A phenylalanine sits on one helix of the target, an arginine decarboxylase from Halobacteria. A proline, leucines and an aspartate share that helix, and nearby strands carry several glutamates, so the site is partly greasy and partly acidic.

Target sequence: MSDDIAVVWGHGEAGTPLSAFDAALAGAGIHNYNLVTYSSVVPPERSVSKVGRVEAEYGVGTSVGVVLAEAEATRPDETVAAGLGWIRAREGGVLMESSAASAAAVRADLREKLADARRLRDWEWDGDAELAVHEHTVDRTGAVVVAAVYGPVAHGAVGGR

The starting design is a 63-residue helical minibinder: SIPIRSREDALRIMREHEADILRNPNAFLTYFLRRIESPEGRERFRRVHAEYARELFERHARQ

Predicted complex (target, then binder):
């Protein structure tokens, strides 16, 4: 099993936004897990890899930690995009999420958020920001997701605020 | 942003989305929690969802 944080993505179309979101998660291979959403920090010992879809199979219902970006659209020919961006340092890393009406807007937002995050930390940064952005133009009702999958979490662990 | 200020606020959403909960209760929960800004609202929604989903699946198991 890879110890990397796996960056995955997908989109889906369905009759409702929630059903489209479910389909988008299925495209990324994370639809059968209890997703625990994390804040923006990457542990220094973990690498981040773009893989597209979860390759490992955790048991159905496993609590899996993620940072998740998602967007939806309900009008034909509407475009939505979601993305993650990250930068690494010796001390750790920062991973940001964004969603917007276009991939270009998502990339711009991620670069700005990462620049802000970089300014807050006096870290030994290792290279440039990396981005993963997924865009979808909907036929009717659709959703996009991009997720960084950290892996299984202990019972009772809750991400976020 | 969805305000969940009471148990009834959460129940209203769940009644409207029973098919979604039956299909994938985890996707349902993830979707709505991301749209509730208040920590208190998110905790309330989680608690009501756990109770509601359990009862909903029990009802459907009897059919």
């Amino acid at each position: 099993m890879s110890d990397d944080i796996a960056v995955v993505w997908g989109h889906g179309e369905a009759g409702t936004p929630l059903s489209a979101f479910d389909a988008a998660l299925a495209g990324a291979g994370i639809h059968n897990y209890n997703l625990v959403t994390y804040s923006s920090v990457v542990p220094p010992e973990r690498s981040v890899s773009k893989v597209g879809r979860v390759e490992a199979e955790y048991g159905v219902g496993t609590s899996v930690g993620v940072v998740l970006a998602e967007a939806e659209a309900t009008r034909p020919d509407e475009t939505v995009a979601a993305g993650l961006g990250w930068i690494r340092a010796r001390e750790g890393g920062v991973l940001m999420e964004s969603s917007a009406a276009s991939a270009a807007a998502v990339r711009a937002d991620l670069r700005e958020k990462l620049a802000d995050a970089r300014r807050l930390r006096d870290w030994e940064w290792d290279g440039d920001a990396e981005l993963a952005v997924h865009e979808h133009t909907v036929d009717r009702t659709g959703a996009v997701v991009v997720a960084a999958v950290y892996g299984p979490v202990a019972h009772g662990a809750v991400g976020g605020r | 942003s969805i305000p969940i200020r009471s148990r009834e606020d959460a129940l209203r959403i769940m009644r409207e989305h029973e098919a979604d909960i039956l299909r994938n209760p985890n996707a349902f929960l993830t979707y709505f929690l991301r749209r509730i800004e208040s920590p208190e609202g998110r905790e309330r929604f989680r608690r009501v969802h756990a109770e509601y989903a359990r009862e909903l699946f029990e009802r459907h198991a009897r059919q």

Every structure and binding effect here is computed, so however believable, none is a measurement.

## Round 1

Q: What does F28Q/R42Y do, in the binder's second and third helices?

A: Predicted binding is weaker. Phe28 rests against target Leu18, while Arg42 has no lasting partner, and the variant cannot be placed reliably. Losing a greasy contact may be the cost, but the changes are not tested separately.

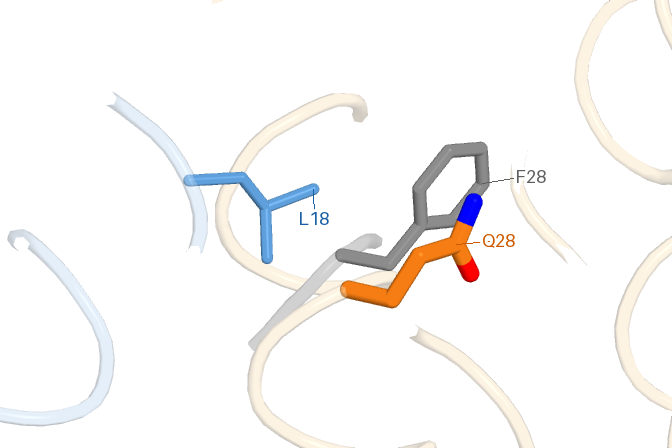
F28Q beside target Leu18, with the old side chain gray, the new one orange and target residues blue. These views use one predicted model apiece and draw its polar contacts as dashes; a bond that most other predictions lack is treated as absent in the text.

## Round 2

Q: How does D20L, in the first helix, fare?

A: It underperforms in silico. Asp20 lies against target Leu18, so leucine might seem a natural partner, yet no trustworthy pose emerges. The contacts do not explain the loss.

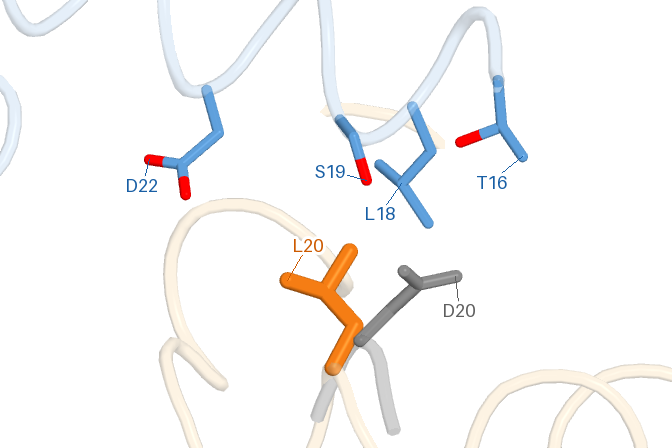
D20L with target Thr16, Leu18, Ser19 and Asp22.

## Round 3

Q: What about R34H, in the second helix?

A: This is predicted to weaken binding. Arg34 lies along target Leu68 and Glu70, hydrogen-bonds to the Leu68 backbone and forms salt bridges with Glu70 and Glu97. Histidine, shorter and mostly neutral, probably cannot do all that, and the pose becomes uncertain.

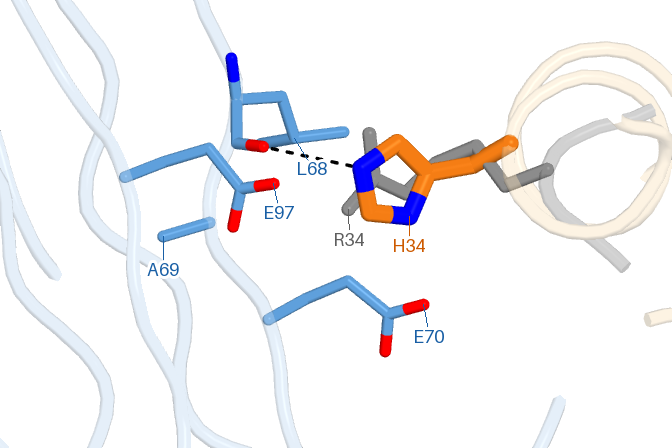
R34H near target Leu68, Glu70 and Glu97.

## Round 4

Q: What follows from N24I, in the loop between the first two helices?

A: Predicted binding is stronger. Asn24 hydrogen-bonds to target Asp22 and the backbone of target His31. Isoleucine gives up those bonds but keeps touching Asp22 and adds Leu18, while binder Arg23 loses its salt bridge to Asp22. Covering the greasy leucine apparently outweighs the polar losses. N24I joins the best design so far.

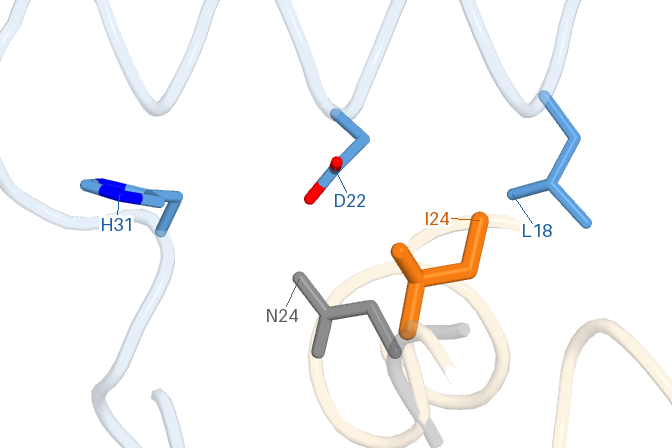
N24I with target Leu18, Asp22 and His31.

## Round 5

Q: How does Y31N, in the second helix, compare?

A: It underperforms badly in silico. Tyr31 sets its ring against target Pro17, Leu18 and Phe21, and hydrogen-bonds to Glu72. Small, polar asparagine presumably cannot cover that patch, and the binder finds no dependable position.

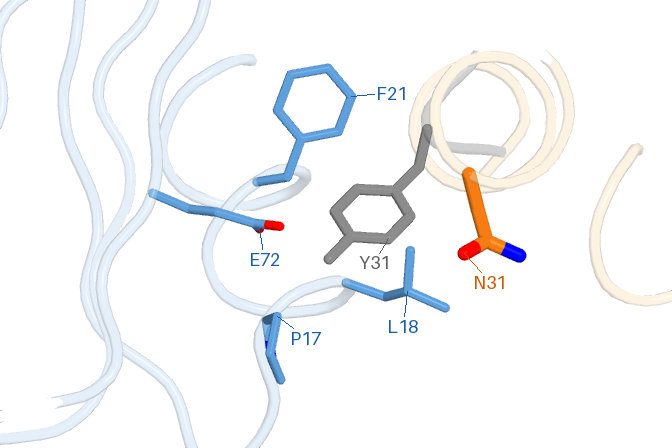
Y31N with target Pro17, Leu18, Phe21 and Glu72.

## Round 6

Q: What happens with A27E/R34S, both in the second helix?

A: Predicted binding is much weaker, with no reliable pose. Ala27 sits against target Phe21 and Asp22, where glutamate would add bulk and negative charge. Serine, meanwhile, lacks the reach and charge behind Arg34's salt bridges. Either change could be responsible.

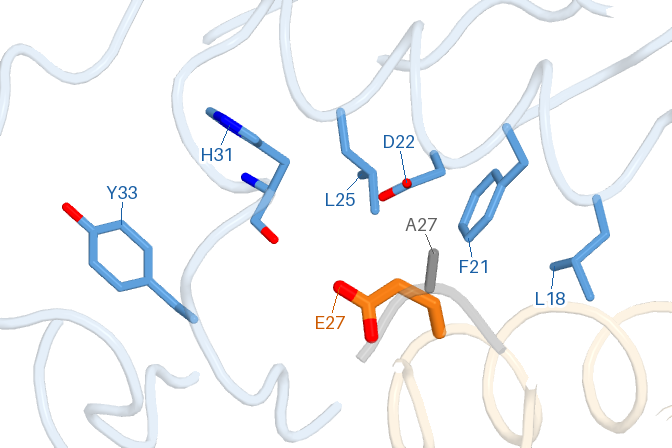
A27E among target Phe21, Asp22, Leu25 and His31.

## Round 7

Q: And R34N?

A: The variant underperforms the best design so far in silico, and its placement is doubtful. Asparagine can donate hydrogen bonds, but it is short and uncharged, probably a poor substitute for arginine beside target Glu70 and Glu97.

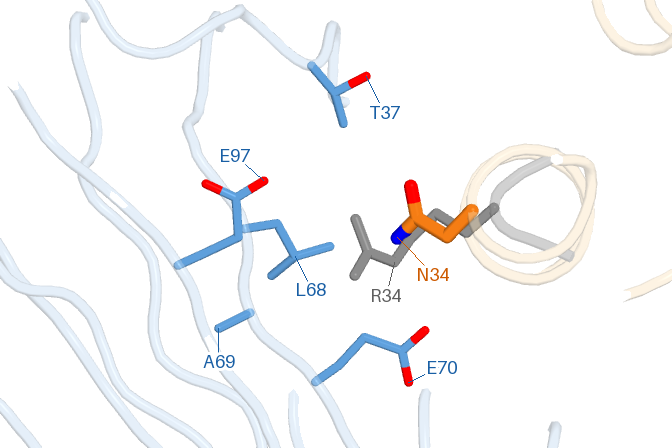
R34N near target Leu68, Glu70 and Glu97.

## Round 8

Q: What is the effect of Y31M?

A: It is predicted to weaken binding sharply, leaving the pose unresolved. Methionine is greasy, but offers no flat ring for target Pro17, Leu18 and Phe21, and no hydroxyl for Glu72. Hydrophobicity alone seems insufficient.

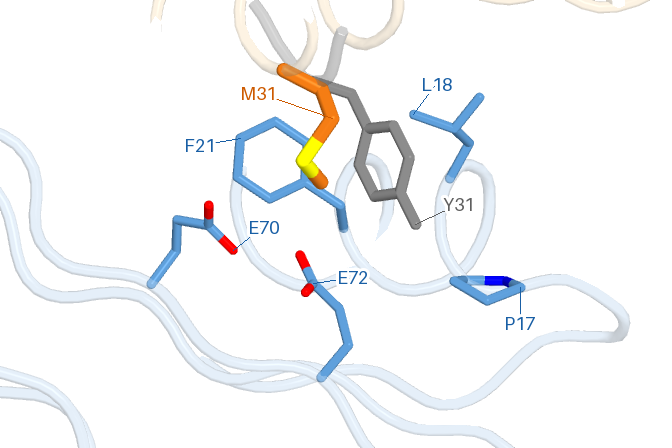
Y31M with target Pro17, Leu18, Phe21 and Glu72.

## Round 9

Q: Where does Y31K leave the design?

A: Predicted binding is far weaker. Lysine could in principle pair with target Glu72, but no convincing arrangement appears. A flexible, charged chain probably covers the greasy patch poorly compared with tyrosine's ring.

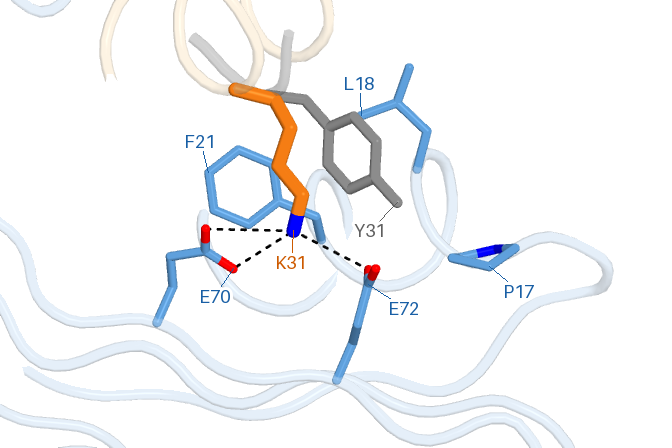
Y31K with target Phe21, Glu70 and Glu72.

## Round 10

Q: How does D20V do?

A: It underperforms in silico and, like leucine, gives no dependable pose. Valine is a modest helix former, but that cannot account for leucine too. Why aspartate does better beside target Leu18 remains unclear.

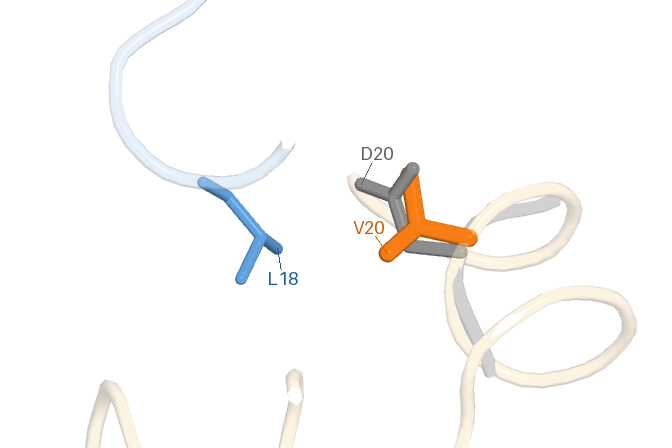
D20V beside target Leu18.

## Round 11

Q: What comes of Y31F?

A: Predicted binding is weaker, though the drop is smaller than with asparagine, methionine or lysine. Phenylalanine keeps the ring and removes only the hydroxyl that bonds to target Glu72. The pose is uncertain, but the series suggests that ring and hydroxyl both contribute.

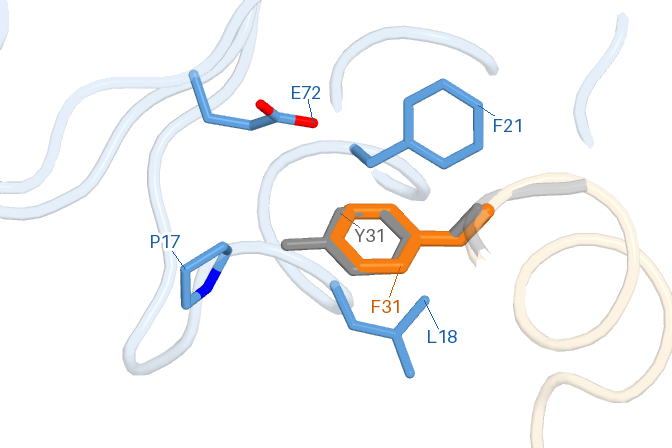
Y31F with target Pro17, Leu18, Phe21 and Glu72.

## Round 12

Q: What does I24A/E43N do, in the loop and third helix?

A: The pair is predicted to weaken binding, and the binder's position becomes unclear. Ile24 covers target Leu18 and Asp22, whereas Glu43 only grazes target Arg161. Shrinking the isoleucine is the likelier cause, though it is not isolated.

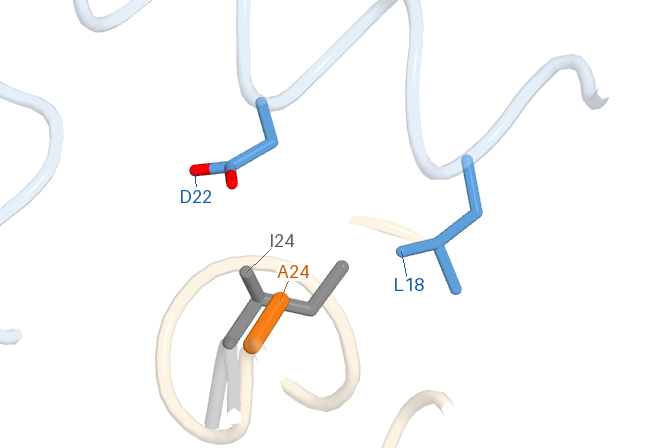
I24A with target Leu18 and Asp22.

## Round 13

Q: How does N26W/F57R, in the second and third helices, fare?

A: It outperforms the best design so far by a wide margin in silico. Asn26 touches target Tyr33 and Asn34 and hydrogen-bonds to the Tyr33 backbone. Tryptophan loses that bond but spreads across target Asn32, Tyr33, Asn34 and Gly61. Binder position 57 has no stable target contact before or after. The broad ring is a plausible source of the gain, but the credit belongs to the pair, and both changes are kept.

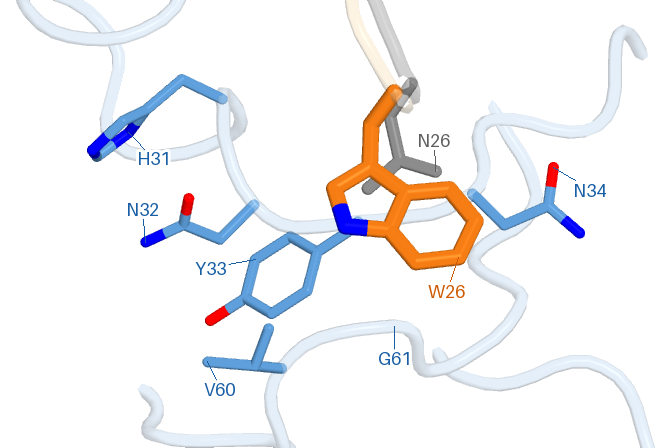
N26W with target Asn32, Tyr33, Asn34 and Gly61.

## Round 14

Q: What about P3V/R34I, near the binder's N-terminus and in its second helix?

A: Predicted binding is much weaker. Neither Pro3 nor Val3 holds a contact with the target. Ile34 leans on target Phe21 and Leu68, but arginine's salt bridges and backbone hydrogen bond are gone, which is the likely cost.

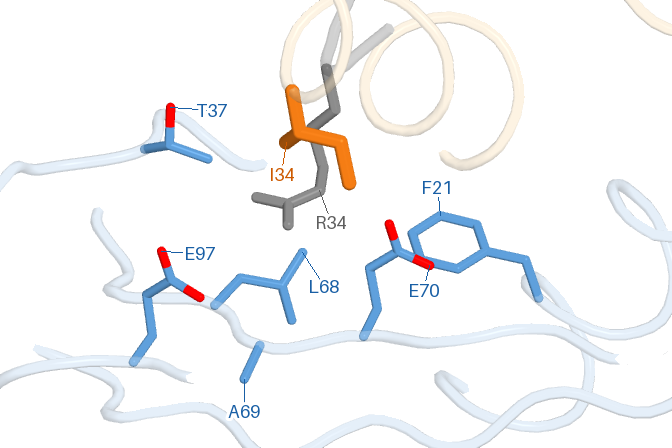
R34I with target Phe21, Leu68, Glu70 and Glu97.

## Round 15

Q: What follows from F32Y/A50M, in the second and third helices?

A: The variant underperforms in silico. Phe32 just brushes target Leu18 and Tyr32 keeps no regular contact, while binder position 50 lacks one either way. Such small differences at the interface leave the result unexplained.

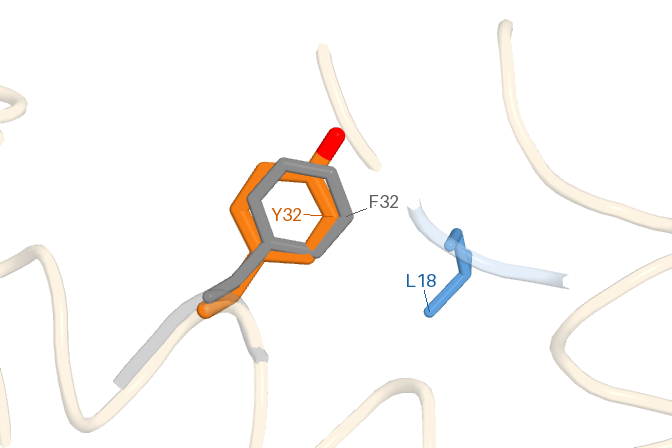
F32Y near target Leu18.

## Round 16

Q: What does R34I do alone?

A: It is predicted to weaken binding greatly, so P3V is not needed for a large loss. Ile34 touches target Phe21, Leu68 and Glu70 but makes none of arginine's polar bonds, and binder Phe28 loses its contact with Leu18. Greasy packing seems unable to replace charge pairing here.

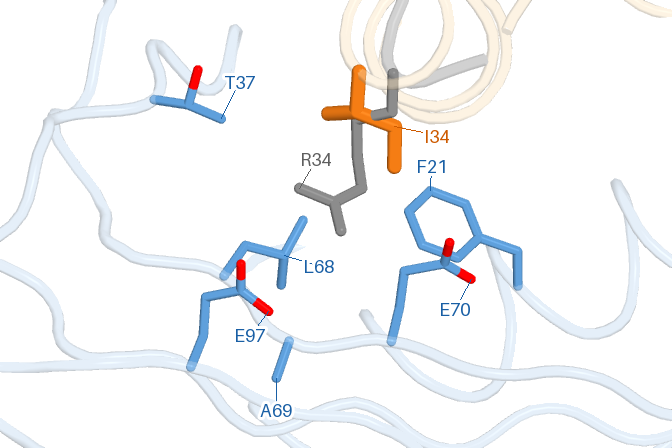
R34I on its own, with target Phe21, Leu68 and Glu70.

## Round 17

Q: How does R34E compare?

A: Predicted binding is far weaker. Glu34 keeps touching target Leu68 and hydrogen-bonds to Thr37, and binder Tyr31 now also presses against Glu72. But the salt bridges give way to a negative charge close to target Glu70, and that reversal probably outweighs the gains.

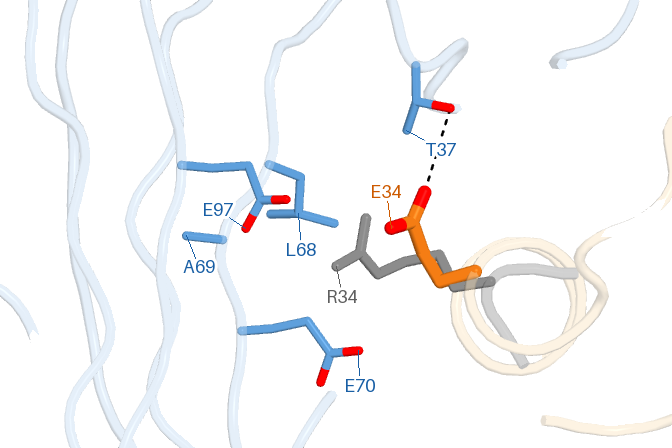
R34E with target Thr37, Leu68, Glu70 and Glu97.

## Round 18

Q: What is the effect of A27D, in the second helix?

A: It is predicted to strengthen binding, and is kept. In the best design so far, Ala27 touches only target Asp22. Aspartate also reaches target Leu25, His31 and Asn32 and hydrogen-bonds to the Asn32 backbone, while binder Arg23 regains its salt bridge with Asp22. These gains apparently outweigh placing one negative charge near another. The earlier glutamate came with R34S, so it says little about acids at this position.

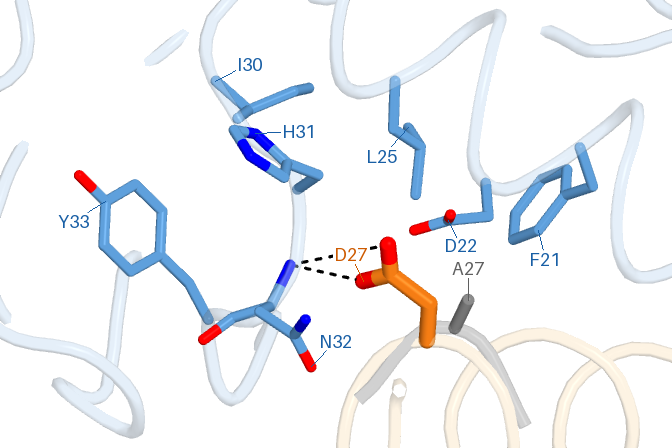
A27D among target Asp22, Leu25, His31 and Asn32.

## What the target wants

The overall best design carries N24I/N26W/A27D/F57R. It far outperforms the start in silico, and its interface is modelled with confidence.

Final sequence: SIPIRSREDALRIMREHEADILRIPWDFLTYFLRRIESPEGRERFRRVHAEYARELRERHARQ

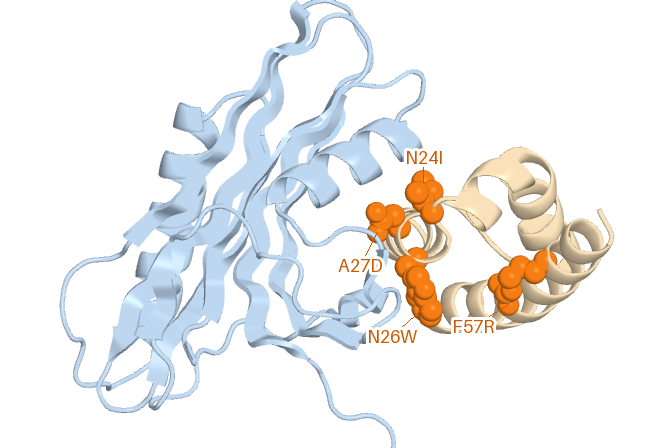
The final complex, with the target pale blue, the binder pale orange and side chains that differ from the start as orange spheres.

The predictions favor an interface carried by the binder's second helix and the loop before it. Position 31 wants tyrosine, with a ring for target Pro17, Leu18 and Phe21 and a hydroxyl for Glu72. Position 34 wants arginine, long and positive, to reach target Glu70 and the Leu68 backbone. Binder Thr30 on target Phe21 and Leu35, Arg35 beside Glu70 and Glu72, and Arg23 beside Asp22 support these, though none is varied.

Around them, the predictions favor greasy isoleucine at 24 over target Leu18, and aspartate at 27, bonded to the target Asn32 backbone. They also favor broad tryptophan at 26 over target Asn32 to Asn34 and Gly61, tested only together with Arg57.

They argue against losing the ring or hydroxyl at 31, shorter neutral or acidic side chains at 34, and leucine or valine in place of Asp20. Less certainly, since those changes come in pairs, they discourage shrinking Ile24 or making Phe28 polar.